User: The target is a Spo0E family sporulation regulatory protein-aspartic acid phosphatase from Eubacteriales.

Target sequence: MNNLDEKYRELKKLELSIEEIRNKLHHMLMNSIDPLDDDVLALSKTLDKMISRYTTLKMELKDH

Starting antibody Fv, numbered sequentially along each chain: VH: EVQLVQSGAEVKKPGSSVKVSCKASGGTFNIPATSWVRQAPGQGLEWMGAILDILDTANYAQKFQGRVTITADESTSTAYMELSSLRSEDTAVYYCARGDGLYPSLDYWGQGTLVTVSS VL: NFMLTQPHSVSESPGKTVTISCTRSSGSIGRNSVQWYQQRPGSAPTTVIYENNKRPSGVPDRFSGSIDSSSNSASLTISGLKTEDEADYYCQSGLLGPIAYVFGGGTKLTVL

The two are predicted to dock like this:
């Protein structure tokens, strides 16, 4: 139960953080920041890792 | 209120390694991020690297690439910095600093860990 | 990637105003936010300015930050100087998601 509760909390944190990064990227691109800009590339890589971990945790929790 | 407590001071010989711990208590972050910053006696602050704790993703300053390893244990809210192949010029106070990885500031700092490298 | 250059020391009298500069060597100063930290002897740094010009709770409003694109620099301004403001001050900037952070060399502020 405690381990499961922590996974749900992590899932929620990841969900909120994914949305925040998406908003930051959208704002940057709407303000004509180069898509190859170092910050854009860095946030995109972090977003990919967050989505991957989110998907993994969601699949693990789905079987319970 | 966030508190960061670091492991105690260490005396090391050249060529050895040191591993400093940083345990966080209190506070909540969306994406916890832990940076390691050192300060040699009478010198300025030098960023060594950081980890995004839940992503197990570490980034290192080029100067330390290959000698530093930063890790985190989510279950204990503890981050670690290991510096290998120690030299006398690695004598410094090593700080951990923590914030939300989506934001640029280092909001909370540990008390510092003095690492002395002497023969 | 880039360097942040600060004056080694500055001094000013109590009650006066001091400005500490932080000049970025390559790329625009406005590209990444600038933080300022105060460090007293024997203590860990504490944040006095974040995101260029914002103050954390508890930092007096006599501390202010600004960005100047023409000189490619950030500035920390302390008005109404008090003797307790005597400390080392560091600027910091870098890529989001703590991918690469840079500190300036530090400035020793003396209040005479």
């Amino acid at each position: 139960m405690n381990n499961l509760d922590e996974k749900y909390r992590e899932l929620k944190k990841l969900e909120l953080s994914i949305e925040e990064i998406r908003n930051k990227l959208h704002h940057m691109l709407m303000n004509s920041i180069d898509p190859l800009d170092d910050d854009v590339l860095a946030l995109s890589k972090t977003l990919d890792k967050m989505i991957s971990r989110y998907t993994t945790l969601k699949m693990e929790l789905k079987d319970h | 209120e966030v508190q960061l407590v670091q492991s105690g001071a260490e005396v090391k010989k050249p060529g050895s390694s040191v591993k400093v711990s940083c345990k966080a208590s209190g506070g909540t972050f969306n994406i916890p991020a832990t940076s390691w910053v050192r300060q040699a006696p009478g010198q300025g602050l030098e960023w060594m690297g950081a980890i995004l704790d839940i992503l197990d993703t570490a980034n290192y300053a080029q100067k330390f690439q290959g000698r530093v390893t930063i890790t985190a244990d989510e279950s204990t809210s503890t981050a670690y910095m290991e510096l290998s192949s120690l030299r006398s010029e690695d004598t410094a106070v090593y700080y951990c600093a923590r914030g939300d990885g989506l934001y640029p500031s280092l909001d909370y700092w540990g008390q510092g860990t003095l690492v002395t490298v002497s023969s | 990637n880039f360097m942040l250059t600060q004056p080694h020391s500055v001094s000013e009298s109590p009650g006066k105003t001091v400005t500490i500069s932080c000049t970025r060597s390559s790329g625009s100063i406005g590209r990444n936010s600038v933080q300022w930290y105060q460090q007293r002897p024997g203590s860990a740094p504490t944040t006095v300015i974040y995101e260029n010009n914002k103050r954390p709770s508890g930092v007096p409003d006599r501390f202010s930050g600004s960005i100047d694109s023409s000189s490619n620099s950030a500035s920390l301004t302390i008005s109404g100087l008090k003797t307790e403001d005597e400390a080392d001050y560091y600027c910091q900037s870098g890529l989001l998601g703590p991918i690469a952070y840079v500190f300036g060399g530090g400035t020793k502020l003396t209040v005479l």

Reply: Every structure and binding outcome here comes from prediction, not measurement.

User: How does predicted binding shift, if at all, with VH I31→L / VL R31→Q?

Reply: It shifts downward. VH I31 rests against target S17, and VL R31 forms a salt bridge with target D37. Glutamine cannot keep that bridge, which may matter, but the variant has no reliable pose. The starting design remains the reference.

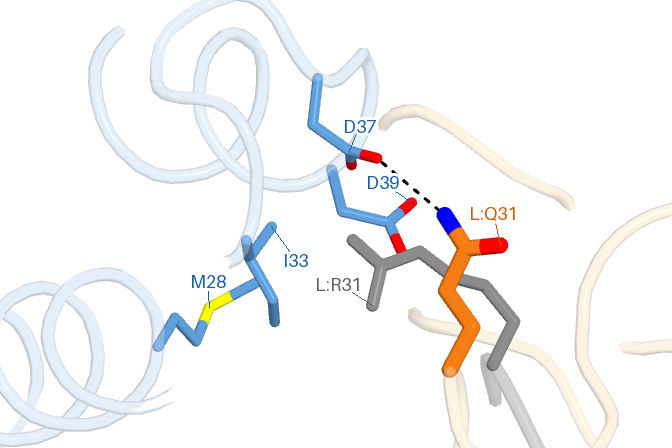
VL R31→Q near target D37 and D39, with the old side chain gray, the new orange and target residues blue. Only one of the repeated predictions is pictured each time, with dashes for its possible hydrogen bonds; the discussion ignores those that don't recur across predictions.

User: Does VH L55→Y / VL N32→D weaken or strengthen the association?

Reply: It is predicted to weaken it. VH L55 lies against target K49 and M50, and VL N32 hydrogen-bonds to target D39. The new contacts are uncertain, but tyrosine may crowd the helix, and aspartate may repel D39.

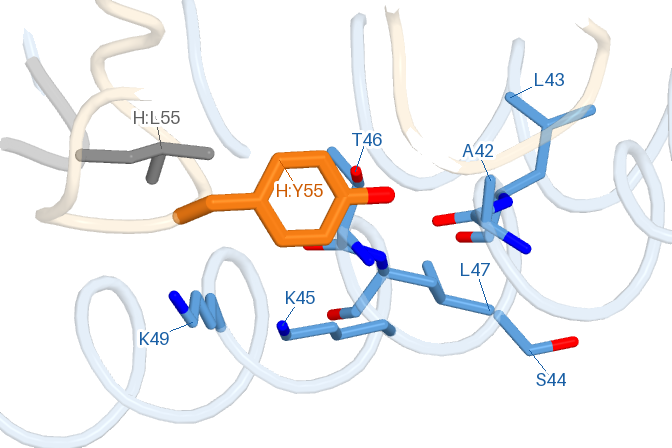
VH L55→Y laid onto the reference pose, near target T46 and K49.

User: What is the expected effect of VH L55→K / VL L95→R?

Reply: Negative. Charges replace leucines beside target K49 and M50 (VH) and at the edge of target D38 and D39 (VL). No dependable pose emerges, though repulsion from K49 is plausible.

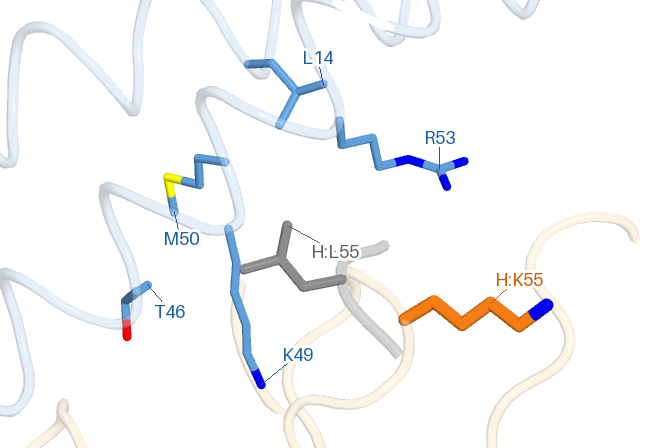
VH L55→K laid onto the reference pose, near target K49, M50 and R53.

User: True or false: VH I31→N / VH G101→A binds less tightly than the reference.

Reply: False; it is predicted to bind more tightly and becomes the reference. VH N31 replaces packing against target S17 with hydrogen bonds to S17 and E20, suggesting that an amide suits this polar patch. VH A101 grazes target L43, where glycine has no steady contact. Elsewhere, VL L96 gains contact with target D39, and VH I54 loses a backbone hydrogen bond to target R53. Neither substitution can take sole credit.

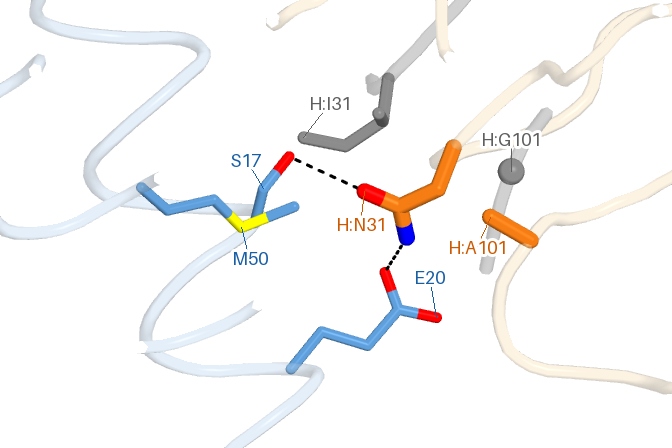
VH I31→N / VH G101→A near target S17, E20 and M50.

User: Which way does modelled binding move with VL N32→Y / VL L96→V?

Reply: Downward. VL N32 hydrogen-bonds to target D39, while VL L96 touches target D39 and L43. The variant cannot be placed confidently; tyrosine may be too bulky, or valine too short.

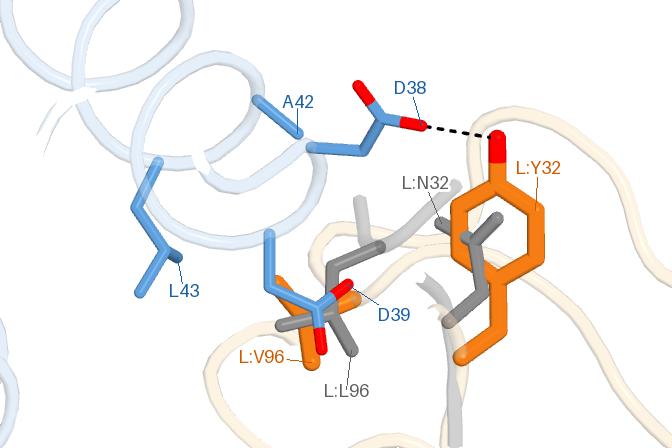
VL N32→Y / VL L96→V near target D38, D39, A42 and L43.

User: Does VH I54→V / VL L96→G loosen or tighten the predicted association?

Reply: It loosens it. VH I54 covers target K13 and L14, and VL L96 covers target D39 and L43. Both substitutions remove nonpolar surface, probably costing packing, although the new arrangement is unresolved.

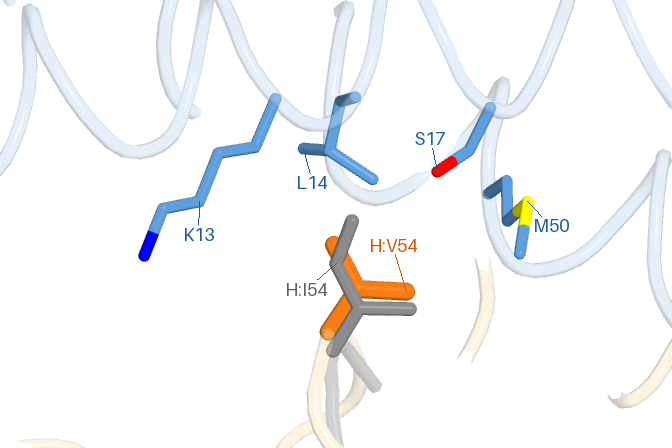
VH I54→V near target K13 and L14.

User: What is the computed effect of VH D56→G / VH L102→F?

Reply: Roughly neutral, so the reference stays. Neither residue at VH 56 contacts the target steadily. At VH 102, phenylalanine keeps leucine's contacts with target E20 and I21 and trades K24 for M50, possibly an even exchange.

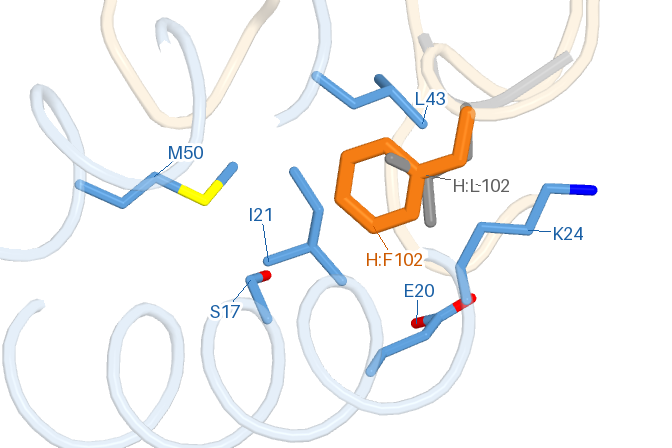
VH L102→F near target E20, I21, K24 and M50.

User: True or false: VH L52→P / VH L55→I binds less tightly than the reference.

Reply: True, far less tightly in the prediction. VH L52 skims target T46 and M50, and VH L55 lies against target K49, M50 and R53. With no trustworthy pose, the cause is conjecture: proline may distort CDR-H2, or isoleucine's branching may fit poorly.

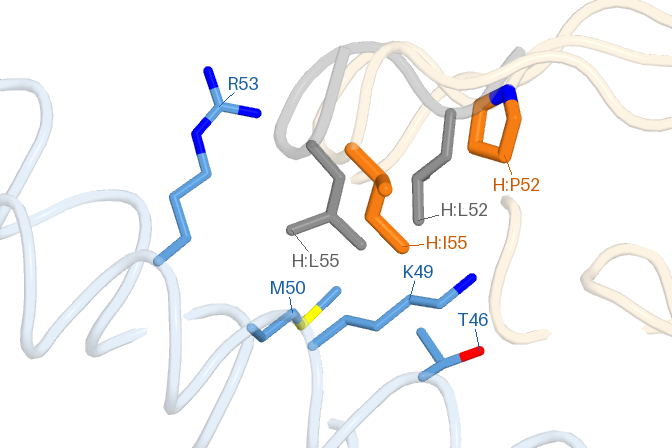
VH L52→P / VH L55→I near target T46, K49, M50 and R53.

User: How does binding shift with VH N31→F / VL L95→G?

Reply: It is predicted to fall. Phenylalanine cannot make asparagine's side-chain hydrogen bonds to target S17 and E20, and glycine removes the side chain resting on target D38 and A42. Either loss could contribute, but the variant's placement is uncertain.

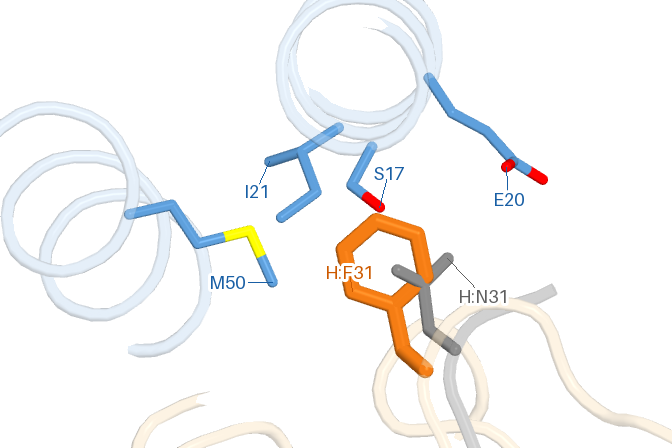
VH N31→F near target S17, E20, I21 and M50.

User: Does VL R31→H / VL L95→I weaken or strengthen the association?

Reply: It strengthens the modelled association, and both substitutions carry forward. VL R31 rests on target D38 in the reference, whereas histidine only brushes D37, D38 and D39. VL I95 keeps leucine's contact with target D38 but loses A42. Meanwhile, VL N32 gains a hydrogen bond to target D38, and VH N31 adds packing against target S17. The benefit may be indirect, since the substituted residues' own contacts do not explain it.

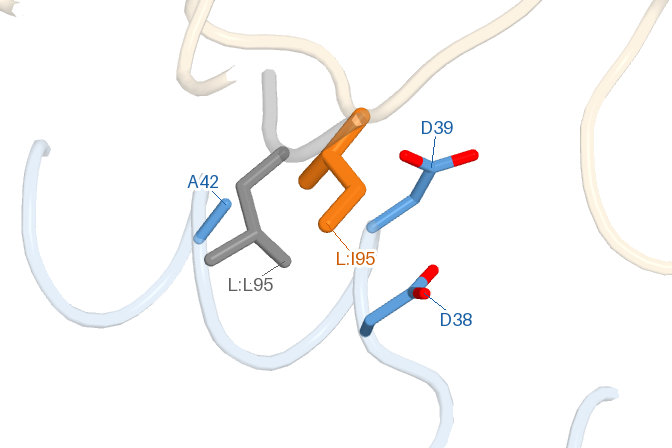
VL L95→I near target D38, D39 and A42.

User: What is the predicted effect of VH D56→G / VL I99→T?

Reply: Positive, making this the reference. VH 56 still has no steady target contact, and VL T99 only grazes target A42, against which isoleucine packs. These contacts do not explain the gain. VH D56→G also appears in the neutral seventh round, but neither round isolates it.

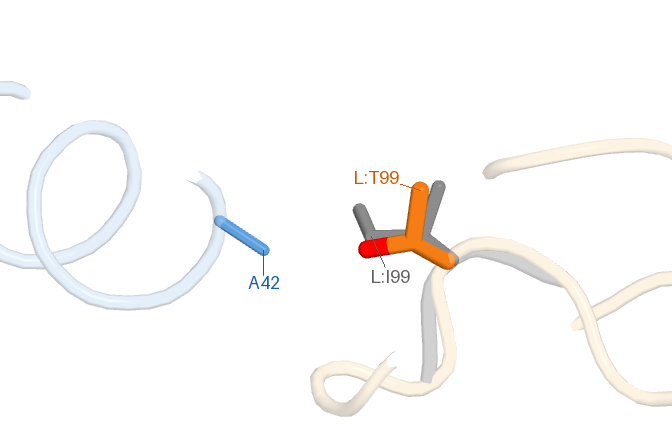
VL I99→T beside target A42.

User: True or false: VL H31→L / VL G94→R binds less tightly than the reference.

Reply: True; predicted binding is far weaker, with no reliable pose. VL H31 lightly touches target D37, D38 and D39, and VL G94 skims D39. Leucine may suit this acidic patch poorly, while arginine, despite its complementary charge, may not fit in glycine's place.

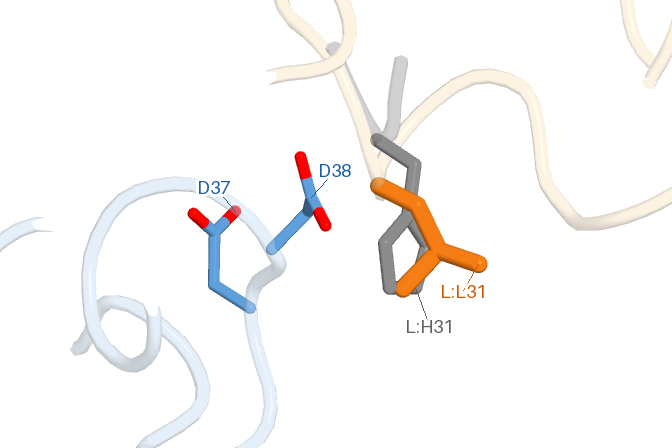
VL H31→L near target D37 and D38.

User: Does expected binding shift with VH N31→G / VH D100→S?

Reply: It shifts sharply downward. Glycine removes the amide that hydrogen-bonds to target S17 and E20. Serine removes a negative charge near E20, which might relieve repulsion, but any relief appears outweighed. The new contacts cannot be assigned confidently.

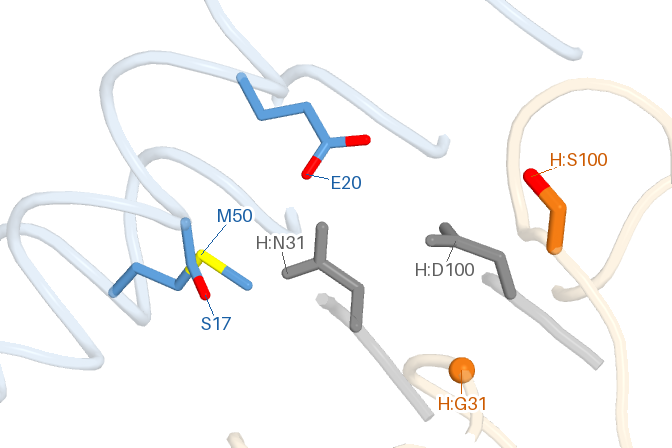
VH N31→G / VH D100→S laid onto the reference pose, near target S17, E20 and M50.

User: Does VH N31→F / VH L102→F weaken or strengthen the predicted association?

Reply: It weakens it greatly. VH F31 exchanges hydrogen bonds to target S17 and E20 for packing against those residues, I21 and M50. VH F102 keeps target I21, K24 and L43, swaps E20 for T46, and adds a backbone hydrogen bond to K24. VL H31 gains a hydrogen bond to target D38. Since VH L102→F appears in a neutral round, losing the asparagine is the likelier cause, though unproven.

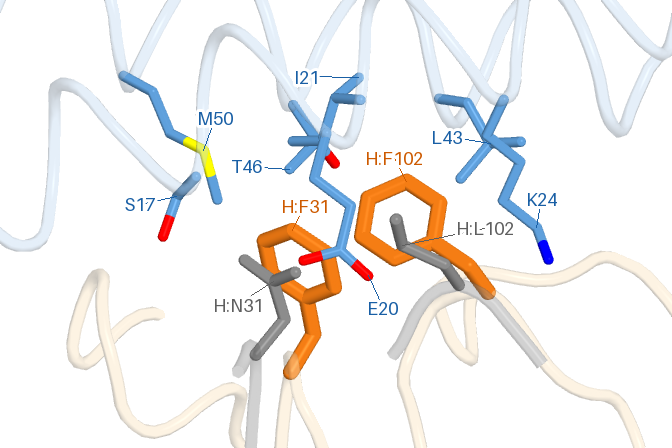
VH N31→F / VH L102→F near target S17, E20, I21 and K24.

User: What is the modelled effect of VL H31→K / VL I95→K?

Reply: Strongly negative. VL K31 settles against target D38, which histidine only brushes, but VL K95 replaces isoleucine's packing on D38 with glancing contacts to D38 and D39. VH N30 gains a backbone hydrogen bond to target S17. The contacts do not explain so large a drop, though the cost of stripping water from the lysines may contribute.

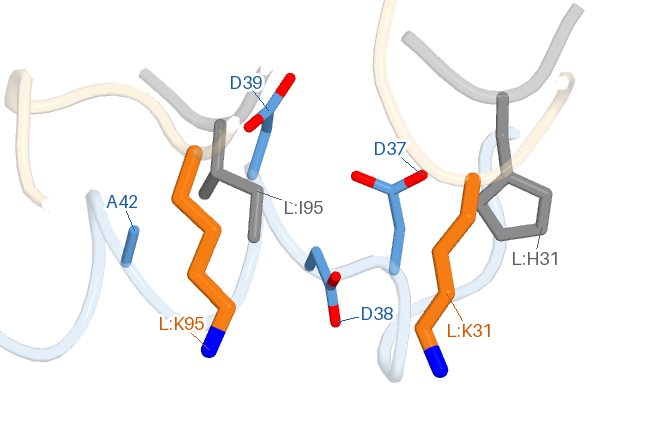
VL H31→K / VL I95→K near target D37, D38, D39 and A42.

User: Which design is best overall?

Reply: The reference from round eleven, carrying VH I31→N / VH D56→G / VH G101→A / VL R31→H / VL L95→I / VL I99→T. It is predicted to bind far better than the start, with moderate confidence in its interface.

Final sequence: VH: EVQLVQSGAEVKKPGSSVKVSCKASGGTFNNPATSWVRQAPGQGLEWMGAILDILGTANYAQKFQGRVTITADESTSTAYMELSSLRSEDTAVYYCARGDALYPSLDYWGQGTLVTVSS VL: NFMLTQPHSVSESPGKTVTISCTRSSGSIGHNSVQWYQQRPGSAPTTVIYENNKRPSGVPDRFSGSIDSSSNSASLTISGLKTEDEADYYCQSGILGPTAYVFGGGTKLTVL

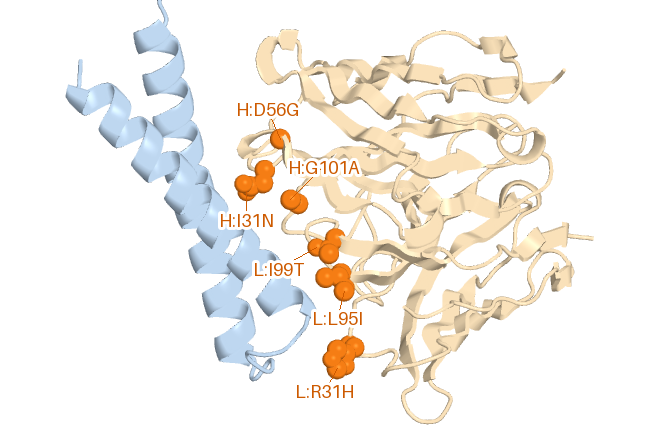
The final complex, with the target pale blue, the binder pale orange and substituted side chains as orange spheres.

User: What does this target want from a binder?

Reply: The predictions favor aliphatic packing against its helices: VH I54 on target K13 and L14, VH L55 on target K49 and M50, and VH L102 on target E20, I21, K24 and L43. Phenylalanine may be tolerated at VH 102. VL I95 covers target D38, and VL L96 covers target D39 and L43, with a backbone hydrogen bond to D39.

Around this packing, they favor small amides: VH N31 hydrogen-bonds to target S17 and E20, VH N30 to target E20, and VL N32 to target D38. Framework VH E74 adds a salt bridge to target K13, though neither it nor VH N30 is varied.

Because the substitutions come in pairs, individual blame is tentative. Still, the predictions favor avoiding hydrophobic residues or glycine at VH 31, replacements for VH L55, shorter side chains at VH 54 or VL 96, and positive charges at VL 94 or 95, even beside the target's acidic patch.